The target is the TfoX N-terminal domain-containing protein from Cellulomonas: MSDRSTHAAAEERLDRVAAGFADVPGVTLPSAGPRHFGTATLRVQGRIAAFTPGEHLVVKLPSDRVAELVTAGTGRPFPSGRPPMREWVEIVSDDVDAWHAYVAEALAYVGG

The starting binder is a nanobody, numbered sequentially along its chain: DVQLVESGGGLVQAGGSLRLSCAASGFTFSTSHMYWGRQAPGKGREWVSFISNKGNIKAYASSVKGRFTISRDNAKNTLYLQMNNLKPEDTALYYCAKPTDPPGGSGFSWGQGTQVTVSS

All structures and changes in binding described here are computed predictions, not measurements.

What does F50R do to the binder, whose Phe50 in CDR2 rests against target Phe21 and Ala104? The variant underperforms the starting design in silico, so the start remains the running best. No reliable binding pose emerges, probably because a charged arginine is a poor partner for this nonpolar patch.

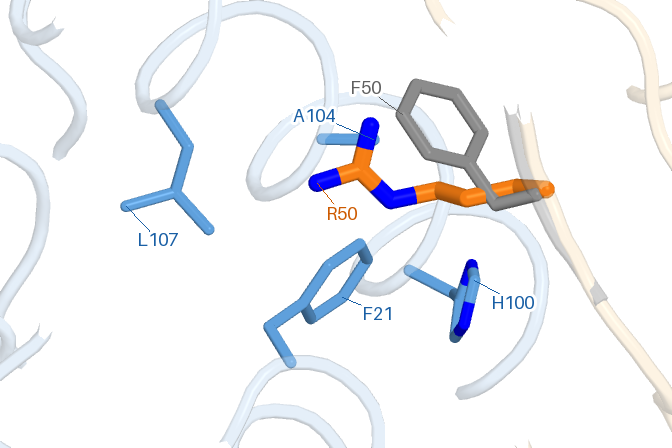
F50R overlaid on the earlier pose near target Phe21 and Ala104, with the old side chain gray, the new one orange and target residues blue. Only one of the repeated predictions is pictured each time, with dashes for its possible hydrogen bonds; the description keeps to bonds found in a majority of the models.

How do A59L, D101P and P103L fare together? Binder Ala59 contacts target Phe21, while in CDR3 Asp101 forms a salt bridge with target Arg65 and a hydrogen bond with Tyr102, and binder Pro103 grazes target Ala72 and Thr74. The combination underperforms in silico and cannot be placed with confidence. Losing the aspartate's polar bonds is a plausible cause, though any of the three substitutions could contribute.

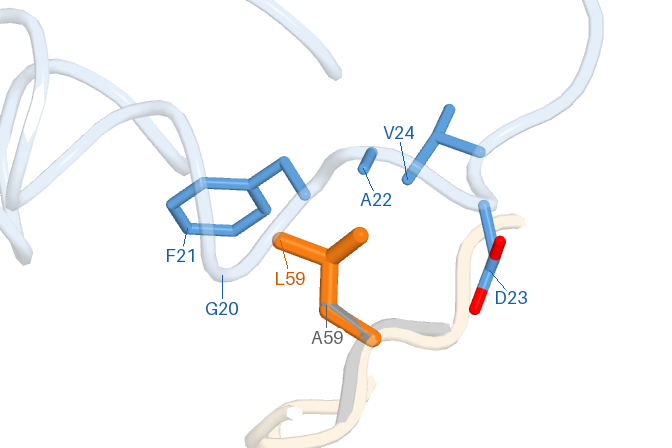
A59L overlaid on the earlier pose, beside target residues Gly20 through Val24.

Binder Phe108, in CDR3, lies against target Asp97; what follows from F108H? In silico, it underperforms the running best, and its contacts are uncertain. Histidine might seem a natural partner for aspartate, but the larger, less polar phenyl ring may pack better here or better support the loop.

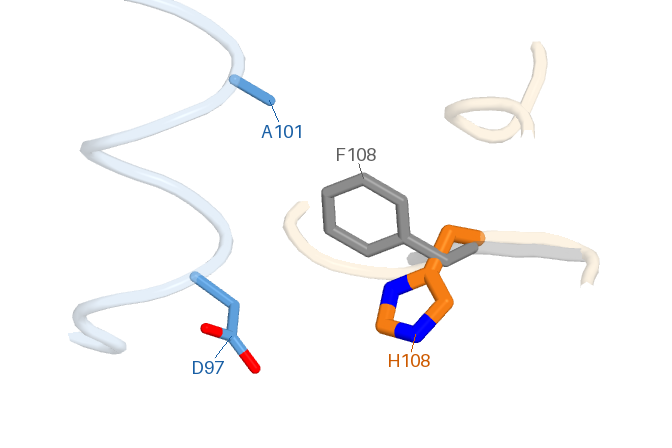
F108H overlaid on the earlier pose, with target Asp97 and Ala101.

What happens when H33F, G104S and G107P are combined? Binder His33, in CDR1, contacts target Glu105; Gly104 skims target Gly73, Thr74, Val92 and Ser93; and Gly107 has no consistent partner. This variant outperforms the start in silico and becomes the running best. Phe33 spans target Ala104, Glu105 and Ala108, Pro107 meets target Asp97 and Ala98, and Ser104 makes no lasting contact. Binder Asp101 gains a backbone hydrogen bond to target Thr74, while Ser106 loses its packing against target Ala98. Broader nonpolar coverage of the helix and a stiffer CDR3 may both help, but their effects cannot be separated.

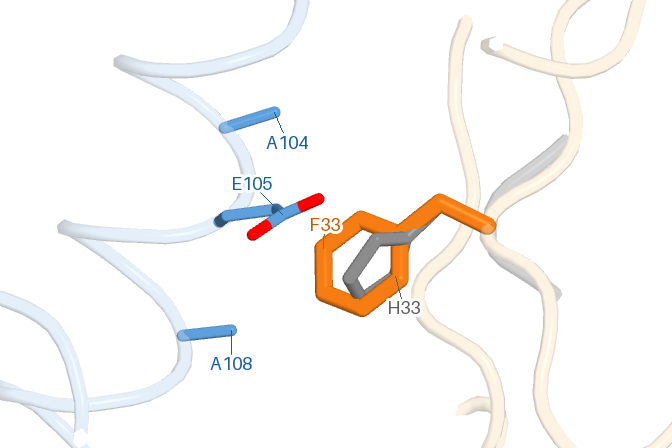
H33F with target Ala104, Glu105 and Ala108.

What comes of adding F50V, K58Y and F108H? Binder Phe50 sits on target Phe21 and Ala104, Lys58 brushes target Val24, and Phe108 now contacts target Asp97 and Ala101. The result underperforms the running best by a wide margin in silico, with no dependable pose. Valine may be too short to fill the space at position 50, and F108H is already unfavorable alone in the starting design.

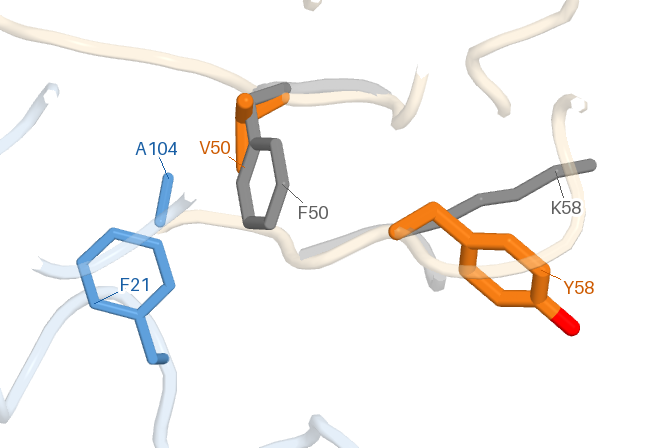
F50V and K58Y overlaid on the earlier pose, with target Phe21 and Ala104.

Binder Pro107 nestles against target Asp97 and Ala98, so how does P107V compare? It underperforms heavily in silico, and no trustworthy contacts can be assigned. Valine is also small and nonpolar, which suggests that proline's ring shape or its restraint on the backbone matters.

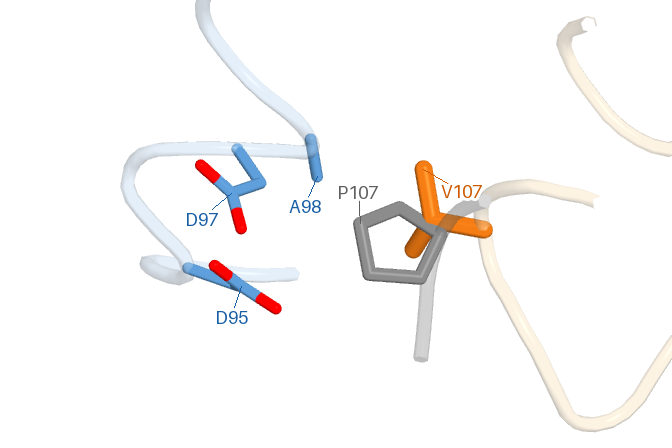
P107V with target Asp95, Asp97 and Ala98.

What is the effect of P99T, at a binder proline that only grazes target Ala101? The variant outperforms the running best in silico, and Thr99 is carried forward. Its contact with Ala101 stays marginal, while binder Trp47, in the framework, gains a contact with target Gly20. The local contacts do not explain the gain; a subtle adjustment at the base of CDR3 is one possibility.

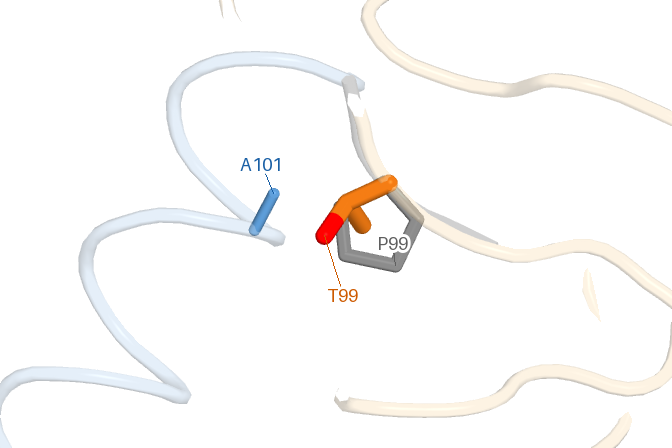
P99T with target Ala101.

How does the binder respond to I57W, K58R and T100Y? Its Ile57 lies against target Val24 and Ala108, while Lys58 and Thr100 lightly touch target Val24 and Tyr102, respectively. In silico the variant greatly underperforms, and its placement is unresolved. Either new aromatic ring could crowd the interface, although no single substitution can be blamed.

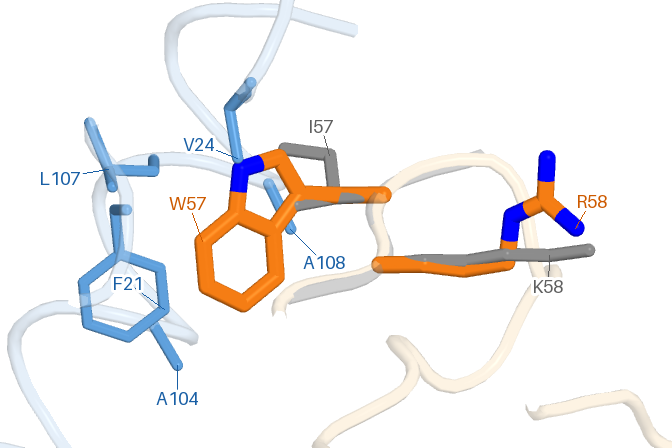
I57W and K58R overlaid on the earlier pose, near target Val24, Leu107 and Ala108.

What about N53D, at a binder asparagine in CDR2 with no regular target partner? It performs about level with the running best in silico and is not kept. Asp53 also lacks a stable contact, so the added charge probably sits too far from the target to matter.

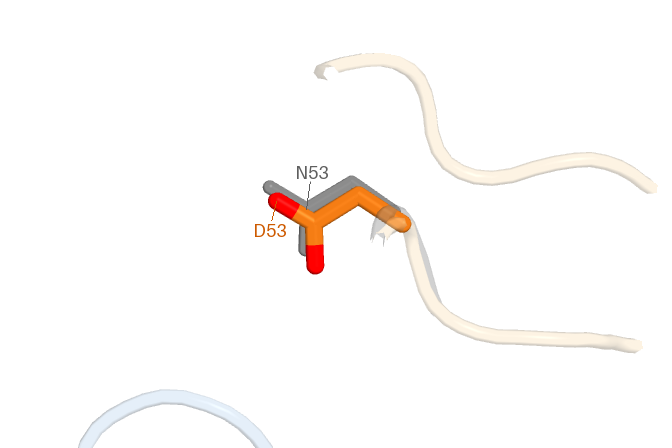
N53D, with no target residue close enough to be drawn.

Where do N56G, D101Y and S106R lead? Binder Asn56 skims target Ala108 and Gly112, and Ser106 skims target Asp95 and Asp97. Binder Asp101 bonds with target Arg65, Thr74 and Tyr102 and contacts Leu69, though it lies near the like charge of Glu68. The variant underperforms severely in silico and yields no convincing pose. Tyrosine cannot replace the aspartate's salt bridge, a likely cost, but the other substitutions may share the responsibility.

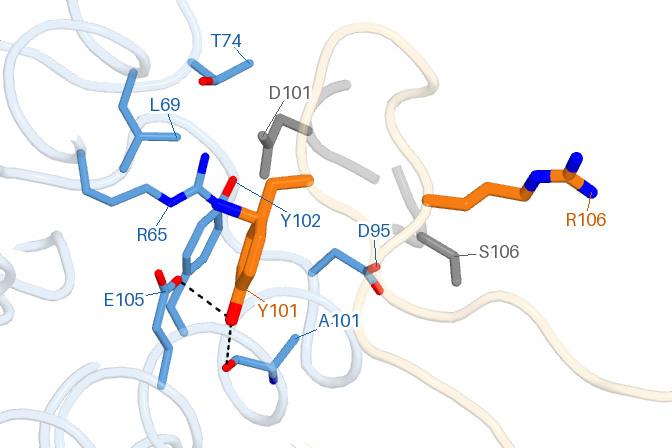
D101Y and S106R with target Arg65, Leu69, Thr74, Asp95 and Tyr102.

Binder Pro103 has only glancing contact with target Ala72, Gly73, Thr74, Val92 and Ser93; what does P103Y bring? This substitution underperforms by a large margin in silico, leaving the pose uncertain. The proline may help shape the CDR3 turn, or the site may lack room for a bulky ring.

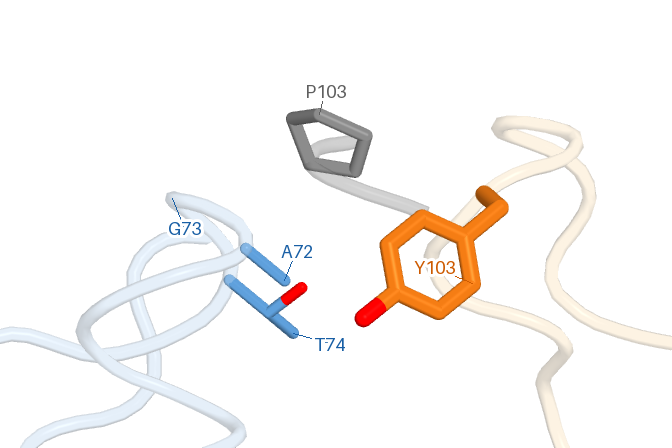
P103Y overlaid on the earlier pose, with target Ala72, Gly73 and Thr74.

How does Y35S fare, given that binder Tyr35 in CDR1 both leans on target His100 and hydrogen-bonds to it? In silico, it underperforms the running best sharply. No reliable complex is predicted. Serine keeps a hydroxyl but probably cannot reach the histidine, and it offers none of the ring's packing surface.

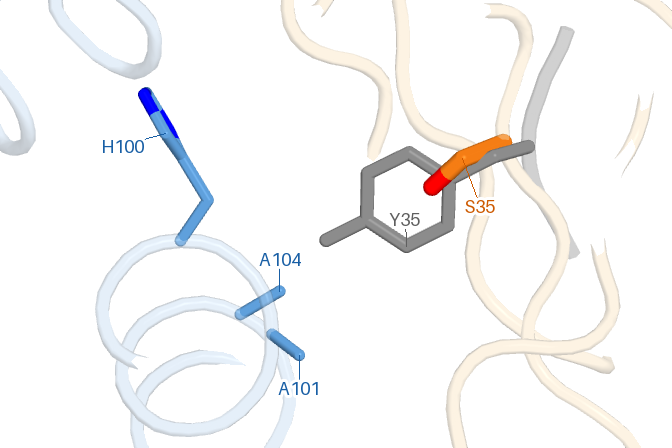
Y35S with target His100, Ala101 and Ala104.

What does P103L do alone, replacing the binder proline that skirts the target around Gly73 and Ser93? It strongly underperforms in silico, again without a settled pose. With both leucine and tyrosine disfavored, the likely need is for proline's compactness or its backbone geometry, however light its contacts.

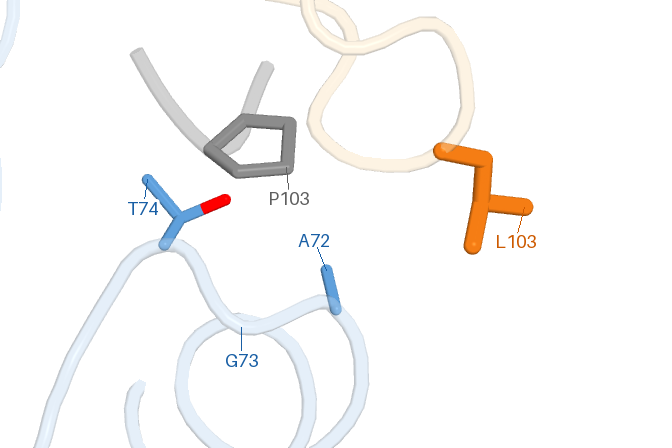
P103L overlaid on the earlier pose, with target Ala72, Gly73 and Thr74.

How do I57L, P102N and P107S work as a set? Binder Ile57 contacts target Val24 and Ala108, Pro102 makes a backbone hydrogen bond to target Thr74, and Pro107 covers target Asp97 and Ala98. The set underperforms in silico. Leu57 adds target Leu107 and binder Pro103 settles against target Gly73, but Asn102 loses the hydrogen bond and Ser107 retains only Ala98. Removing two prolines may loosen CDR3 enough to outweigh the added packing.

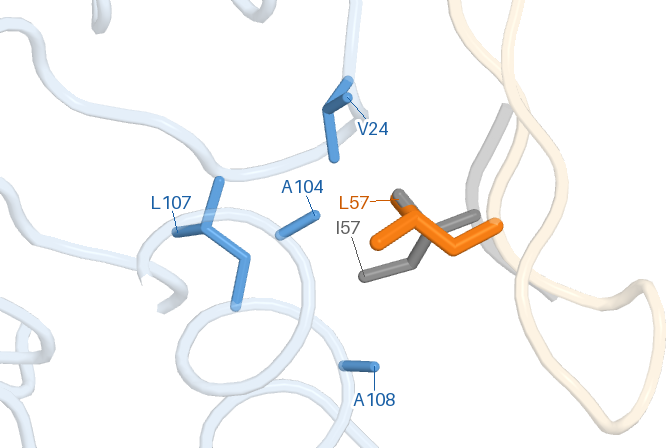
I57L with target Val24, Ala104, Leu107 and Ala108.

Binder Gly105 passes lightly over target Ser93, Asp95 and Ala98; what happens with G105I? The variant underperforms markedly in silico. Ile105 just reaches target Thr74, while binder Asp101 loses its hydrogen bonds to target Thr74 and Tyr102 and its contact with Leu69. A branched side chain in place of glycine appears to reshape the loop and disturb its anchor.

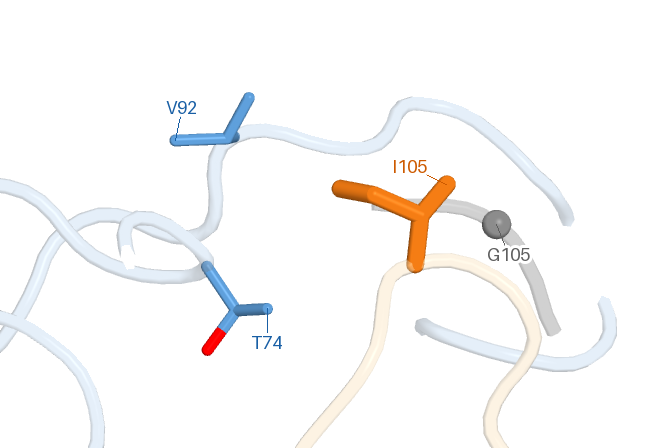
G105I with target Thr74 and Val92, the earlier binder overlaid on the new pose.

What results from F50M, where the binder's phenyl ring meets target Phe21 and Ala104? Methionine outperforms phenylalanine in silico and joins the running best. Met50 touches the same residues, so the contacts alone do not account for the difference. Its long, flexible, nonpolar chain may fit the patch more comfortably, without arginine's charge or valine's short reach.

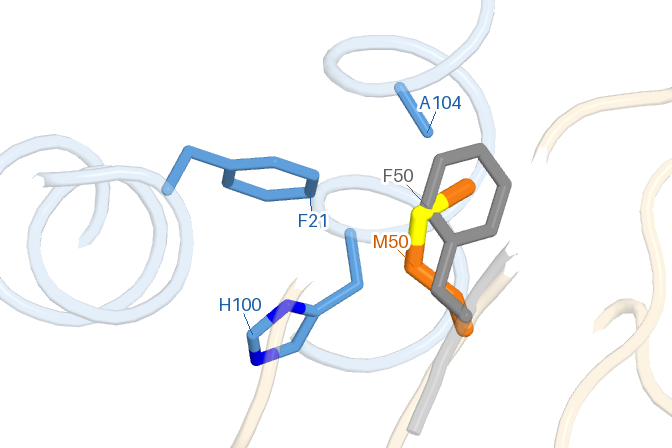
F50M with target Phe21, His100 and Ala104.

How does S106T compare, at a binder serine on the fringe of target Asp95 and Asp97? It underperforms substantially in silico. Thr106 keeps only a faint contact with Asp95. Binder Arg45 gains a salt bridge to target Asp97, but Lys65 loses its bridge to target Asp23, and Asp101 loses its packing against target Leu69 and its backbone bond to Thr74. Even one added methyl group may shift the loop, and the binder with it.

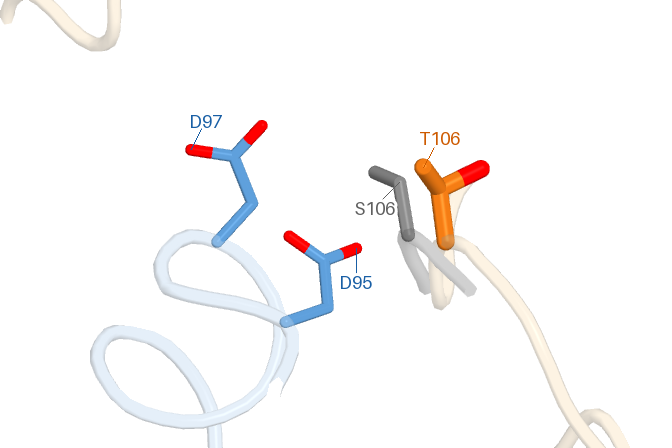
S106T with target Asp95 and Asp97.

What does I57L do by itself, with binder Ile57 resting on target Val24 and Ala108? In silico it outperforms the running best, and it is kept. Leu57 preserves both contacts and adds target Ala104 and Leu107, probably because branching farther from the backbone suits this nonpolar surface. This suggests that the earlier set containing I57L suffers from P102N, P107S or both, although that variant also lacks Met50.

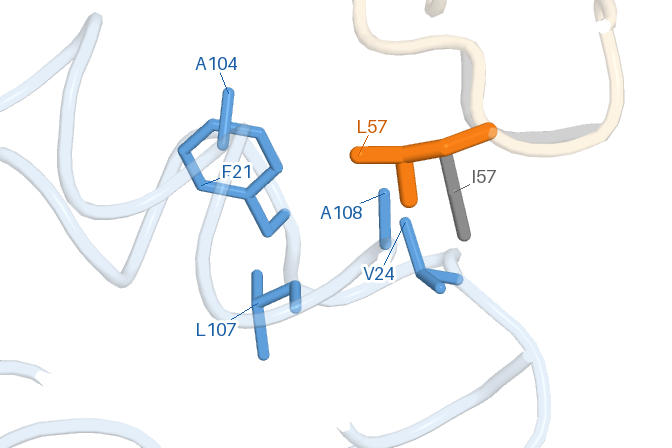
I57L with target Phe21, Val24, Ala104, Leu107 and Ala108.

The overall best design carries H33F, F50M, I57L, P99T, G104S and G107P. It far outperforms the start in silico, and its interface is predicted with confidence. Its sequence is: DVQLVESGGGLVQAGGSLRLSCAASGFTFSTSFMYWGRQAPGKGREWVSMISNKGNLKAYASSVKGRFTISRDNAKNTLYLQMNNLKPEDTALYYCAKTTDPPSGSPFSWGQGTQVTVSS

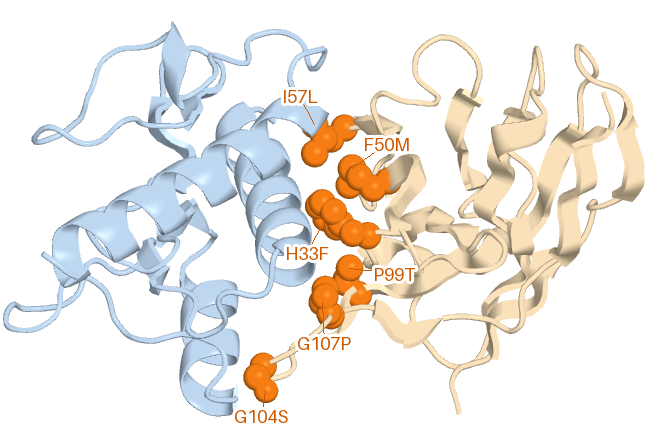
The whole final complex, with the target pale blue, the binder pale orange and the side chains that differ from the start as orange spheres.

For this target, the predictions favor nonpolar side chains that fit the patch formed by Phe21, Val24, Ala104, Leu107 and Ala108. The binder supplies Met50 and Leu57, each supported by a single substitution, along with Ala59 and Phe33, whose individual effects are not isolated. Around that patch, the favored design keeps polar anchors: binder Tyr35 reaching target His100, a positive Lys65 opposite target Asp23, and a negative Asp101 engaging target Arg65, Thr74 and Tyr102. Binder Trp47 adds aromatic packing against target Gly20 and His100, and Pro107 and Phe108 cover the area around target Asp97.

The predictions also favor preserving the apparent shape of the binder's CDR3, with proline at 103 and 107, glycine at 105 and serine at 106, while threonine is preferred to proline at 99. They argue against arginine at 50, a short side chain at 35, histidine at 108, and extra bulk at 103, 105 or 106, where light contact with the target does not mean there is room to spare.